User: How does this antibody Fv sit on its target, a DUF5082 domain-containing protein from Fictibacillus?

Target: MLGFMDGVRVQRQIESINRDIQQIKEVQLGLLTLQKETNTLSQNIARDVTQETREDIWKGKKQQEYKDMYESLDKTLSMFKGDIGQQVYYMEYWIYYLEGERSRLMVSLHEMKEALKKQESTK

Starting design: VH: QVQLVQSGAEVKKPGSSVKVSCKASGGSSNIPVISWVRQAPGQGLEWMGRIAYYSGRTNYAQKFQGRVTITADESTSTAYMELSSLRSEDTAVYYCASDPPPDEQMFGYLVIWGQGTMVTVSS VL: DIQMTQSPSSLSASVGDRVTITCRASQGIRNFLAWYQQKPGKAPKLLIYDASSLHTGVPSRFSGSGSGTDFTFTISSLQPEDIATYYCQQNHSYTATFGGGTKVEIK

Computed backbone of the complex, before any changes:
């Protein structure tokens, strides 16, 4: 007999998967918030650099070095935003895998319950 | 062997909305992510957005932000794209497309395509 | 959104010619770049993913290279069945972007 204890074990596995999926979704939200904050930072830096490097205020080799440094920073922030997006996207596939595992366990649990019903009715 | 089957062609008046469906069938009916891509007659491809089935998370191209709504019903393996405030320039073929299953490690690449849905916006 | 600049917009070549198409991203996208082929009246078909990986069943005359911002798609020996429009697509950010397309014709 598969028994009551096997059903309890499968139920606990389903509950563990549900918690894991929720934690992944929470991490995704944190990552998307970070991506939004990074985008805001990039916009603020671009605006401030444009104002501080206007030729009617300041021009020369030192100014060009400032522009080059901020251009490099902007490229780095853009790459970071993309990498965050990729991570959130890969985590959709982790959720997909876990949902598949949960689905298989739910079928298994249903089959155990049906077998117990059949066993009791043939007594 | 997953197939994406879209709803039929539609003729709409300017200012109205259209909702196109995309049903996954065959093999594993569940797919992790669905994207929507449109193509006006004689024009290039435009990525509109995507939805992750299990998280419900959406992501829209800036051009369509505020006018497009992508939803999914995982119980029927069907995704929907609704475009509001239609104009004549929204006349296009609308495709849904999906990543392959995760074991192919081709995340974000559109392998499985629906047949396309022609939406015509005219007075 | 990341801008994808694809060139040329069209080209005409003879059977057997080497054909080269380029795509430039407005920011670094590492190798998250795909190439699609679309024939008239059909949905696009994925040819190359991750900049250089050939999708299953795609003939070896197709190839891709590049990383960062500059990408190249090559048909080593153009065949009559390769008449199509070709698109690049970035998938580095959580949004995706297609290039403008390149129509390839046979002289």
């Amino acid at each position: 007999m598969l028994g009551f204890m096997d059903g309890v074990r499968v139920q606990r596995q389903i509950e563990s998967i549900n918690r894991d999926i929720q934690q992944i979704k929470e991490v995704q939200l944190g990552l998307l918030t970070l991506q939004k904050e990074t985008n805001t930072l990039s916009q603020n830096i671009a605006r401030d650099v444009t104002q501080e490097t206007r030729e009617d205020i300041w021009k020369g080799k030192k100014q060009q070095e400032y522009k080059d440094m901020y251009e490099s920073l902007d490229k780095t922030l853009s790459m970071f935003k993309g990498d965050i997006g990729q991570q959130v996207y890969y985590m959709e596939y982790w959720i997909y895998y876990l949902e598949g595992e949960r689905s298989r366990l739910m079928v298994s649990l249903h089959e155990m319950k049906e077998a117990l019903k059949k066993q009791e009715s043939t007594k | 062997q997953v197939q994406l089957v879209q709803s039929g062609a539609e003729v709409k008046k300017p200012g109205s909305s259209v909702k196109v469906s995309c049903k996954a069938s065959g093999g594993s009916s569940n797919i992790p992510v669905i994207s929507w891509v449109r193509q006006a007659p004689g024009q290039g491809l435009e990525w509109m957005g995507r939805i992750a089935y299990y998280s419900g998370r959406t992501n829209y191209a800036q051009k369509f932000q505020g006018r497009v709504t992508i939803t999914a019903d995982e119980s029927t393996s069907t995704a929907y794209m609704e475009l509001s405030s239609l104009r004549s320039e929204d006349t296009a073929v609308y495709y849904c497309a999906s990543d392959p299953p995760p074991d192919e490690q081709m995340f974000g690449y559109l392998v499985i395509w629906g047949q396309g849905t022609m939406v015509t916006v005219s007075s | 959104d990341i801008q994808m600049t694809q060139s040329p917009s069209s080209l005409s070549a003879s059977v057997g010619d080497r054909v080269t198409i380029t795509c430039r991203a407005s920011q670094g996208i590492r190798n998250f770049l795909a190439w699609y082929q679309q024939k008239p009246g059909k949905a696009p078909k994925l040819l190359i993913y991750d900049a250089s990986s050939l999708h299953t069943g795609v003939p070896s005359r197709f190839s891709g290279s590049g990383s960062g911002t500059d990408f190249t798609f090559t048909i080593s020996s153009l065949q009559p069945e390769d008449i199509a429009t070709y698109y690049c697509q970035q998938n580095h950010s959580y949004t995706a972007t297609f290039g403008g397309g390149t129509k390839v014709e046979i002289k």

Advisor: It lies across a tyrosine-rich helical surface. With each chain numbered sequentially, VH loops cover target Tyr89, Tyr93 and Tyr96, while VH Ser55 and Arg57 engage target Glu92. VL meets target Met79, Asp83 and Gln86. All structures and outcomes here are computed, not measured.

User: Describe the change in predicted affinity from VH I31V/Y54Q/F107Y.

Advisor: Predicted affinity holds steady, so the parent sequence, the best design so far, stays. VH Gln54 loses target Lys25 and Ile95 but keeps Tyr96 and Glu99. VH Tyr107 keeps two of three target tyrosines, and VH Val31 remains peripheral. The lost contacts seem dispensable.

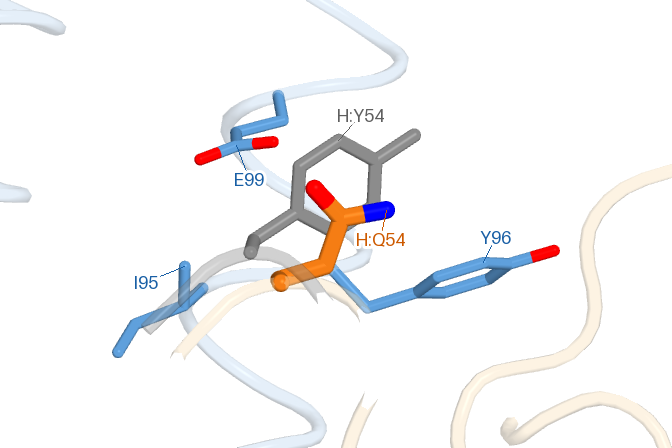
VH Y54Q beside target Ile95, Tyr96 and Glu99, with the old side chain gray, the new orange and target residues blue. These views use one predicted model apiece and draw its polar contacts as dashes; the description keeps to bonds found in a majority of the models.

User: Can the VH R57P variant out-bind the parent sequence?

Advisor: No, it ties in the prediction and is set aside. Proline gives up the salt bridge to target Glu92 and the hydrogen bond to Gln28. New backbone hydrogen bonds from VH residues 53–55 to that glutamate may compensate.

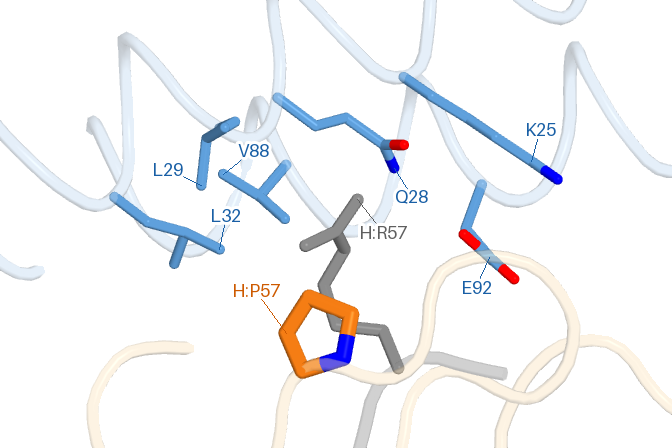
VH R57P near target Gln28, Leu32 and Glu92.

User: With VH S55G, does the binder become less sticky?

Advisor: Yes, it is predicted to be far less sticky. Glycine removes the hydroxyl that hydrogen-bonds to target Glu92 and may loosen the loop, though no reliable pose emerges to confirm either explanation.

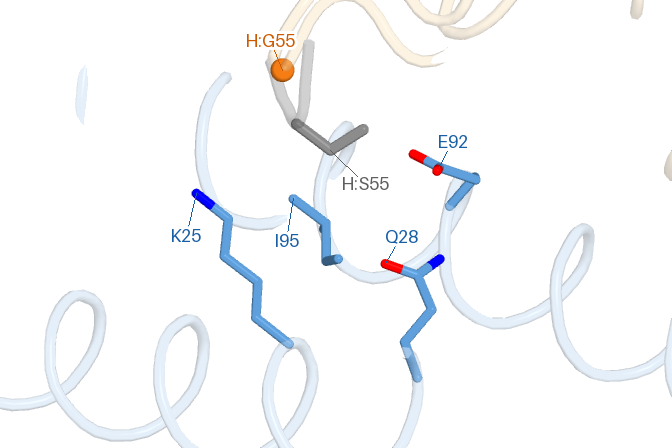
VH S55G near target Lys25, Gln28 and Glu92.

User: Any binding benefit from VH V33Y/D99S?

Advisor: None, it is a large predicted liability. In the parent sequence, VH Val33 rests against target Tyr89, and VH Asp99 hydrogen-bonds to target Tyr89 and Tyr93. Losing that carboxylate could hurt, but the variant cannot be placed confidently and neither mutation is isolated.

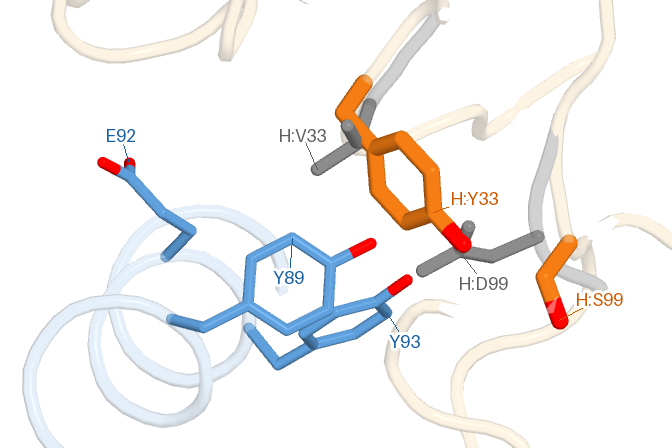
VH V33Y/D99S laid onto the parent's pose, beside target Tyr89, Glu92 and Tyr93.

User: Rate VH G108A with VL H92Y as positive, negative or null for affinity.

Advisor: Positive, by prediction, and both join the parent sequence. VH Ala108 packs against target Tyr89 where glycine offers a backbone hydrogen bond. VL Tyr92 keeps histidine's bonds to target Asp83 and adds bonds to Gln86 and the Met79 backbone, although VL Gln27 leaves target Ser78. Fuller packing at either mutated site may explain the gain.

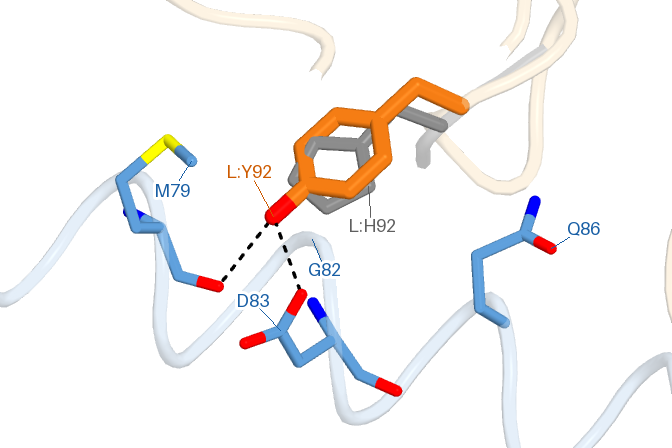
VL H92Y among target Met79, Gly82, Asp83 and Gln86.

User: Tell me whether VH N30S/V33F with VL S93G improves affinity.

Advisor: Yes, predicted affinity improves, and all three carry forward. VH Phe33 reaches target Glu92 as well as Tyr89 and Tyr93, plausibly fitting this aromatic patch better than valine. VH Ser30 gains a backbone hydrogen bond to target Tyr96, and VL Gly93 takes over backbone bonding to target Gln86 from its neighbors. Their individual shares are unresolved.

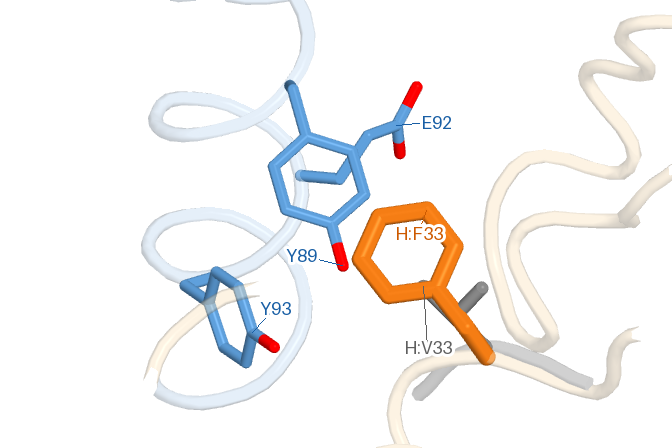
VH V33F against target Tyr89, Glu92 and Tyr93.

User: How does predicted affinity change with VH S30N/I31T?

Advisor: It holds steady, so the parent sequence stands. VH Asn30 makes the same backbone bond to target Tyr96, which suggests serine itself is unnecessary. VH Thr31, like isoleucine, only grazes that ring.

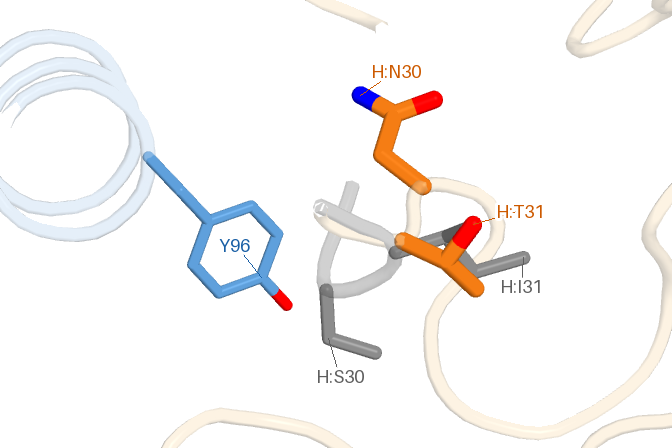
VH S30N/I31T near target Tyr96, with the old binder laid onto the new pose.

User: Can VH S29V/R57E with VL Y92H out-bind the parent sequence?

Advisor: No, it is predicted to fall far short. VH Glu57 loses arginine's bonds to target Gln28 and Glu92. Since proline is tolerated there, charge repulsion is a likelier culprit than the missing salt bridge. VL His92 also loses the bond to the target Met79 backbone, while VH position 29 makes no lasting contact either way.

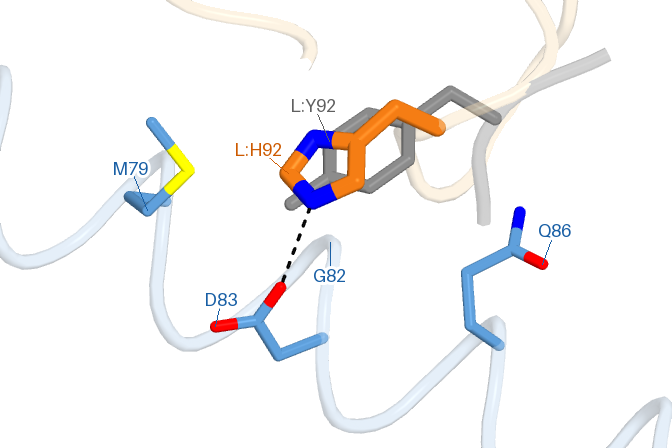
VL Y92H beside target Met79, Gly82, Asp83 and Gln86.

User: Does VL G28E/F32Y/Y94F make the binder less sticky?

Advisor: No, it is modelled as equally sticky and is not kept. VL Glu28 gains a salt bridge to target Lys75, VL Tyr32 still meets target Gln86, and VL Phe94 extends its packing beyond target Leu32 to Gln35, Ile84 and Gly85. Why these additions bring no gain is unclear.

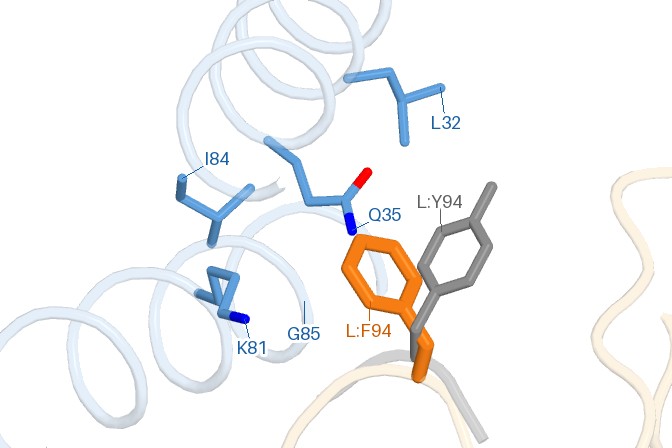
VL Y94F near target Leu32, Gln35, Ile84 and Gly85.

User: Any binding benefit from VL Y94D?

Advisor: Yes, a predicted benefit, and it enters the parent sequence. Aspartate trades packing against target Leu32 for a hydrogen bond to target Gln35. A short acceptor apparently suits this spot beside an amide better than an aromatic ring does.

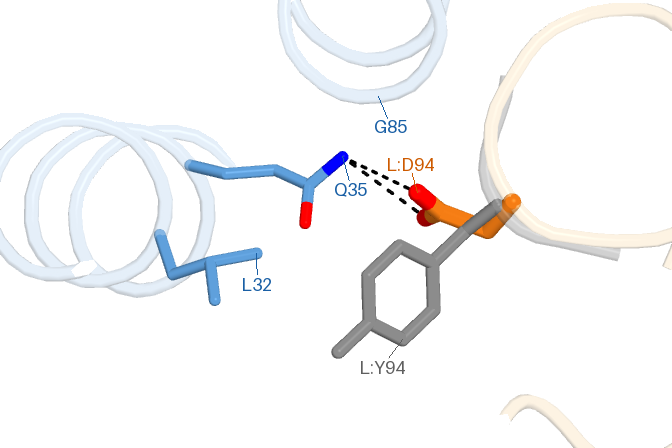
VL Y94D near target Leu32, Gln35 and Gly85.

User: Rate VH D99P/D103P with VL F32Y for affinity.

Advisor: Negative, by prediction. VH Pro99 loses the hydrogen bonds to target Tyr89 and Tyr93, probably the main cost. However, VL Tyr32 also loses packing against target Tyr90, and VH Pro103 gives up a faint contact with target Tyr97.

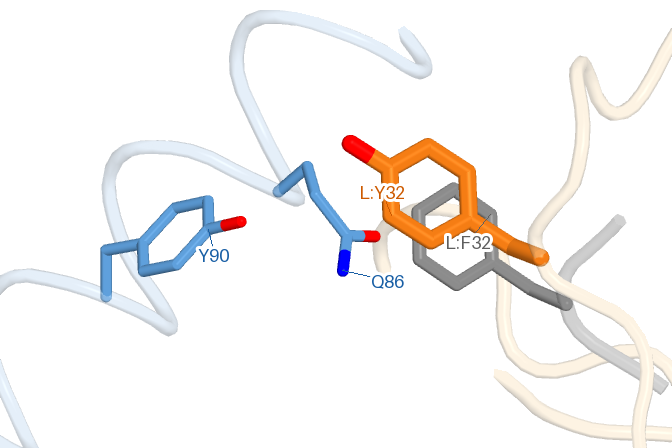
VL F32Y beside target Gln86 and Tyr90.

User: Does VH F33A with VL R30Y/D94E improve affinity?

Advisor: No, predicted affinity drops sharply. VH Ala33 scarcely reaches target Tyr89, probably leaving a gap where the ring sits. VL Tyr30 replaces the salt bridge to target Asp83 with a hydrogen bond, while VL Glu94 still bonds to target Gln35. The first two mutations look the more costly.

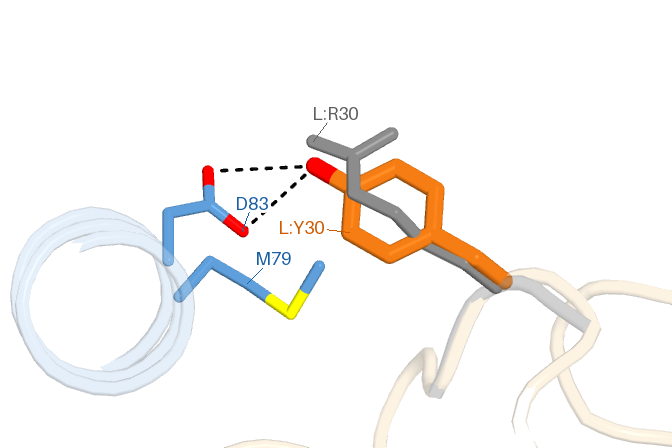
VL R30Y near target Met79 and Asp83, with the old binder laid onto the new pose.

User: Describe the effect of VH F33L/P101Q on predicted affinity.

Advisor: Predicted affinity falls. VH Leu33 keeps target Tyr89 and Tyr93 but misses Glu92, consistent with a preference for phenylalanine's broad ring. VH Gln101 loses a glancing contact with target Tyr96, and removing proline may also relax the loop.

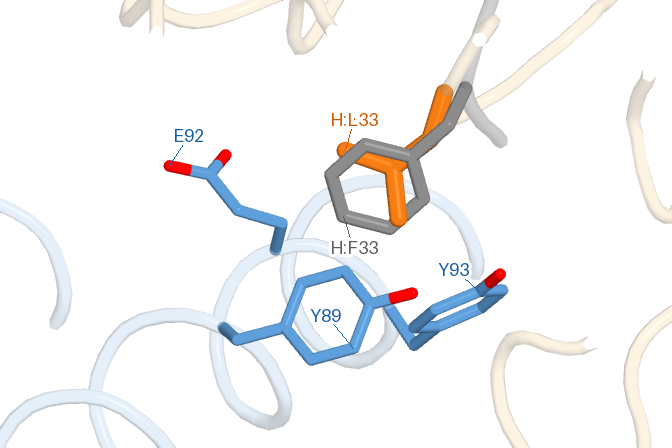
VH F33L against target Tyr89, Glu92 and Tyr93.

User: Can VH I31V/D103P out-bind the parent sequence?

Advisor: No, the prediction is a tie, so nothing carries forward. VH Val31 still brushes target Tyr96, and VH Pro103 loses a marginal contact with target Tyr97. This tolerance strengthens the suspicion that VH D99P is the harmful proline in the earlier variant.

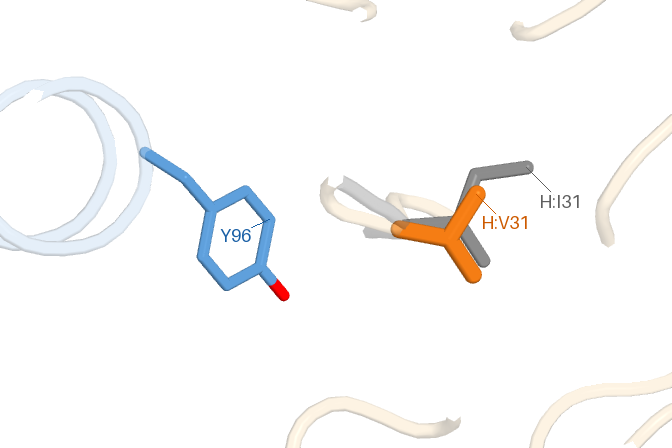
VH I31V beside target Tyr96.

User: With VH S55N and VL G28T/D94R, does the binder become less sticky?

Advisor: Yes, far less sticky in the prediction, and without a dependable pose. In the parent sequence, VH Ser55 bonds to target Glu92 and VL Asp94 to target Gln35, while VL Gly28 only skims target Met79. Disturbing either bond could be responsible.

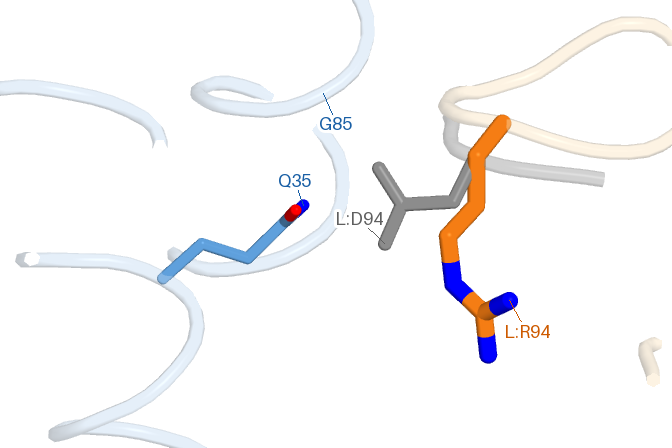
VL D94R near target Gln35 and Gly85.

User: Any binding benefit from VH Y54F?

Advisor: No predicted benefit and no harm, so tyrosine stays. Both rings lie against target Tyr96 and Glu99, suggesting the hydroxyl adds little.

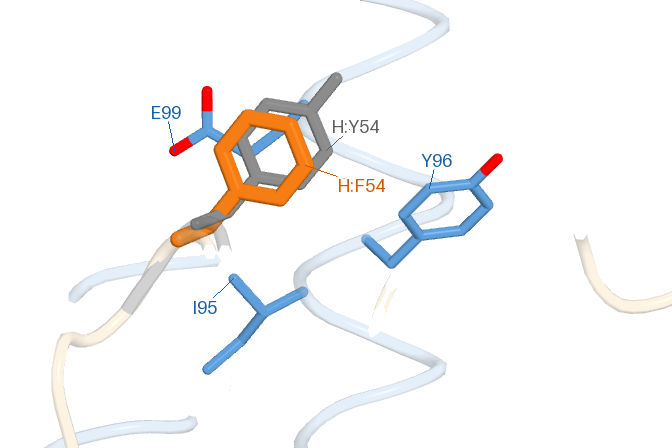
VH Y54F beside target Ile95, Tyr96 and Glu99.

User: Which design comes out best?

Advisor: The one carrying VH N30S/V33F/G108A and VL H92Y/S93G/Y94D. Its predicted binding is far better than the starting design's, though confidence in the interface is moderate.

Final design: VH: QVQLVQSGAEVKKPGSSVKVSCKASGGSSSIPFISWVRQAPGQGLEWMGRIAYYSGRTNYAQKFQGRVTITADESTSTAYMELSSLRSEDTAVYYCASDPPPDEQMFAYLVIWGQGTMVTVSS VL: DIQMTQSPSSLSASVGDRVTITCRASQGIRNFLAWYQQKPGKAPKLLIYDASSLHTGVPSRFSGSGSGTDFTFTISSLQPEDIATYYCQQNYGDTATFGGGTKVEIK

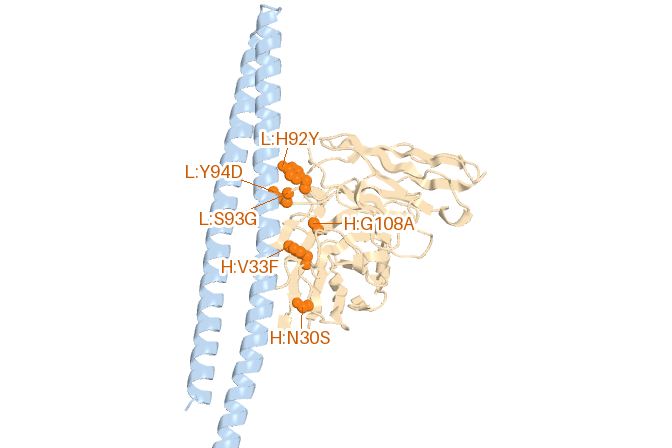
The final complex, with the target pale blue, the binder pale orange and side chains that differ from the start as orange spheres.

User: What does this target want from a binder?

Advisor: The predictions favor covering target Tyr89, Tyr93 and Tyr96 with rings and compact nonpolar groups, here VH Pro32, Phe33, Pro102, Phe107 and Ala108, while VH Asp99 accepts hydrogen bonds from tyrosine hydroxyls. Around target Met79 and Asp83, they favor a hydrogen-bonding aromatic at VL 92 and a positive charge at VL 30. These preferences rest on contacts and combined mutations. Single mutations support two short polar residues: VH Ser55 for target Glu92 and VL Asp94 for target Gln35.

VH positions 30, 31, 54 and 103 tolerate the substitutions tried. The predictions argue against glycine at VH 55 and, less directly, against shrinking VH Phe33, replacing VH Asp99, or placing an acid at VH 57 or arginine at VL 94.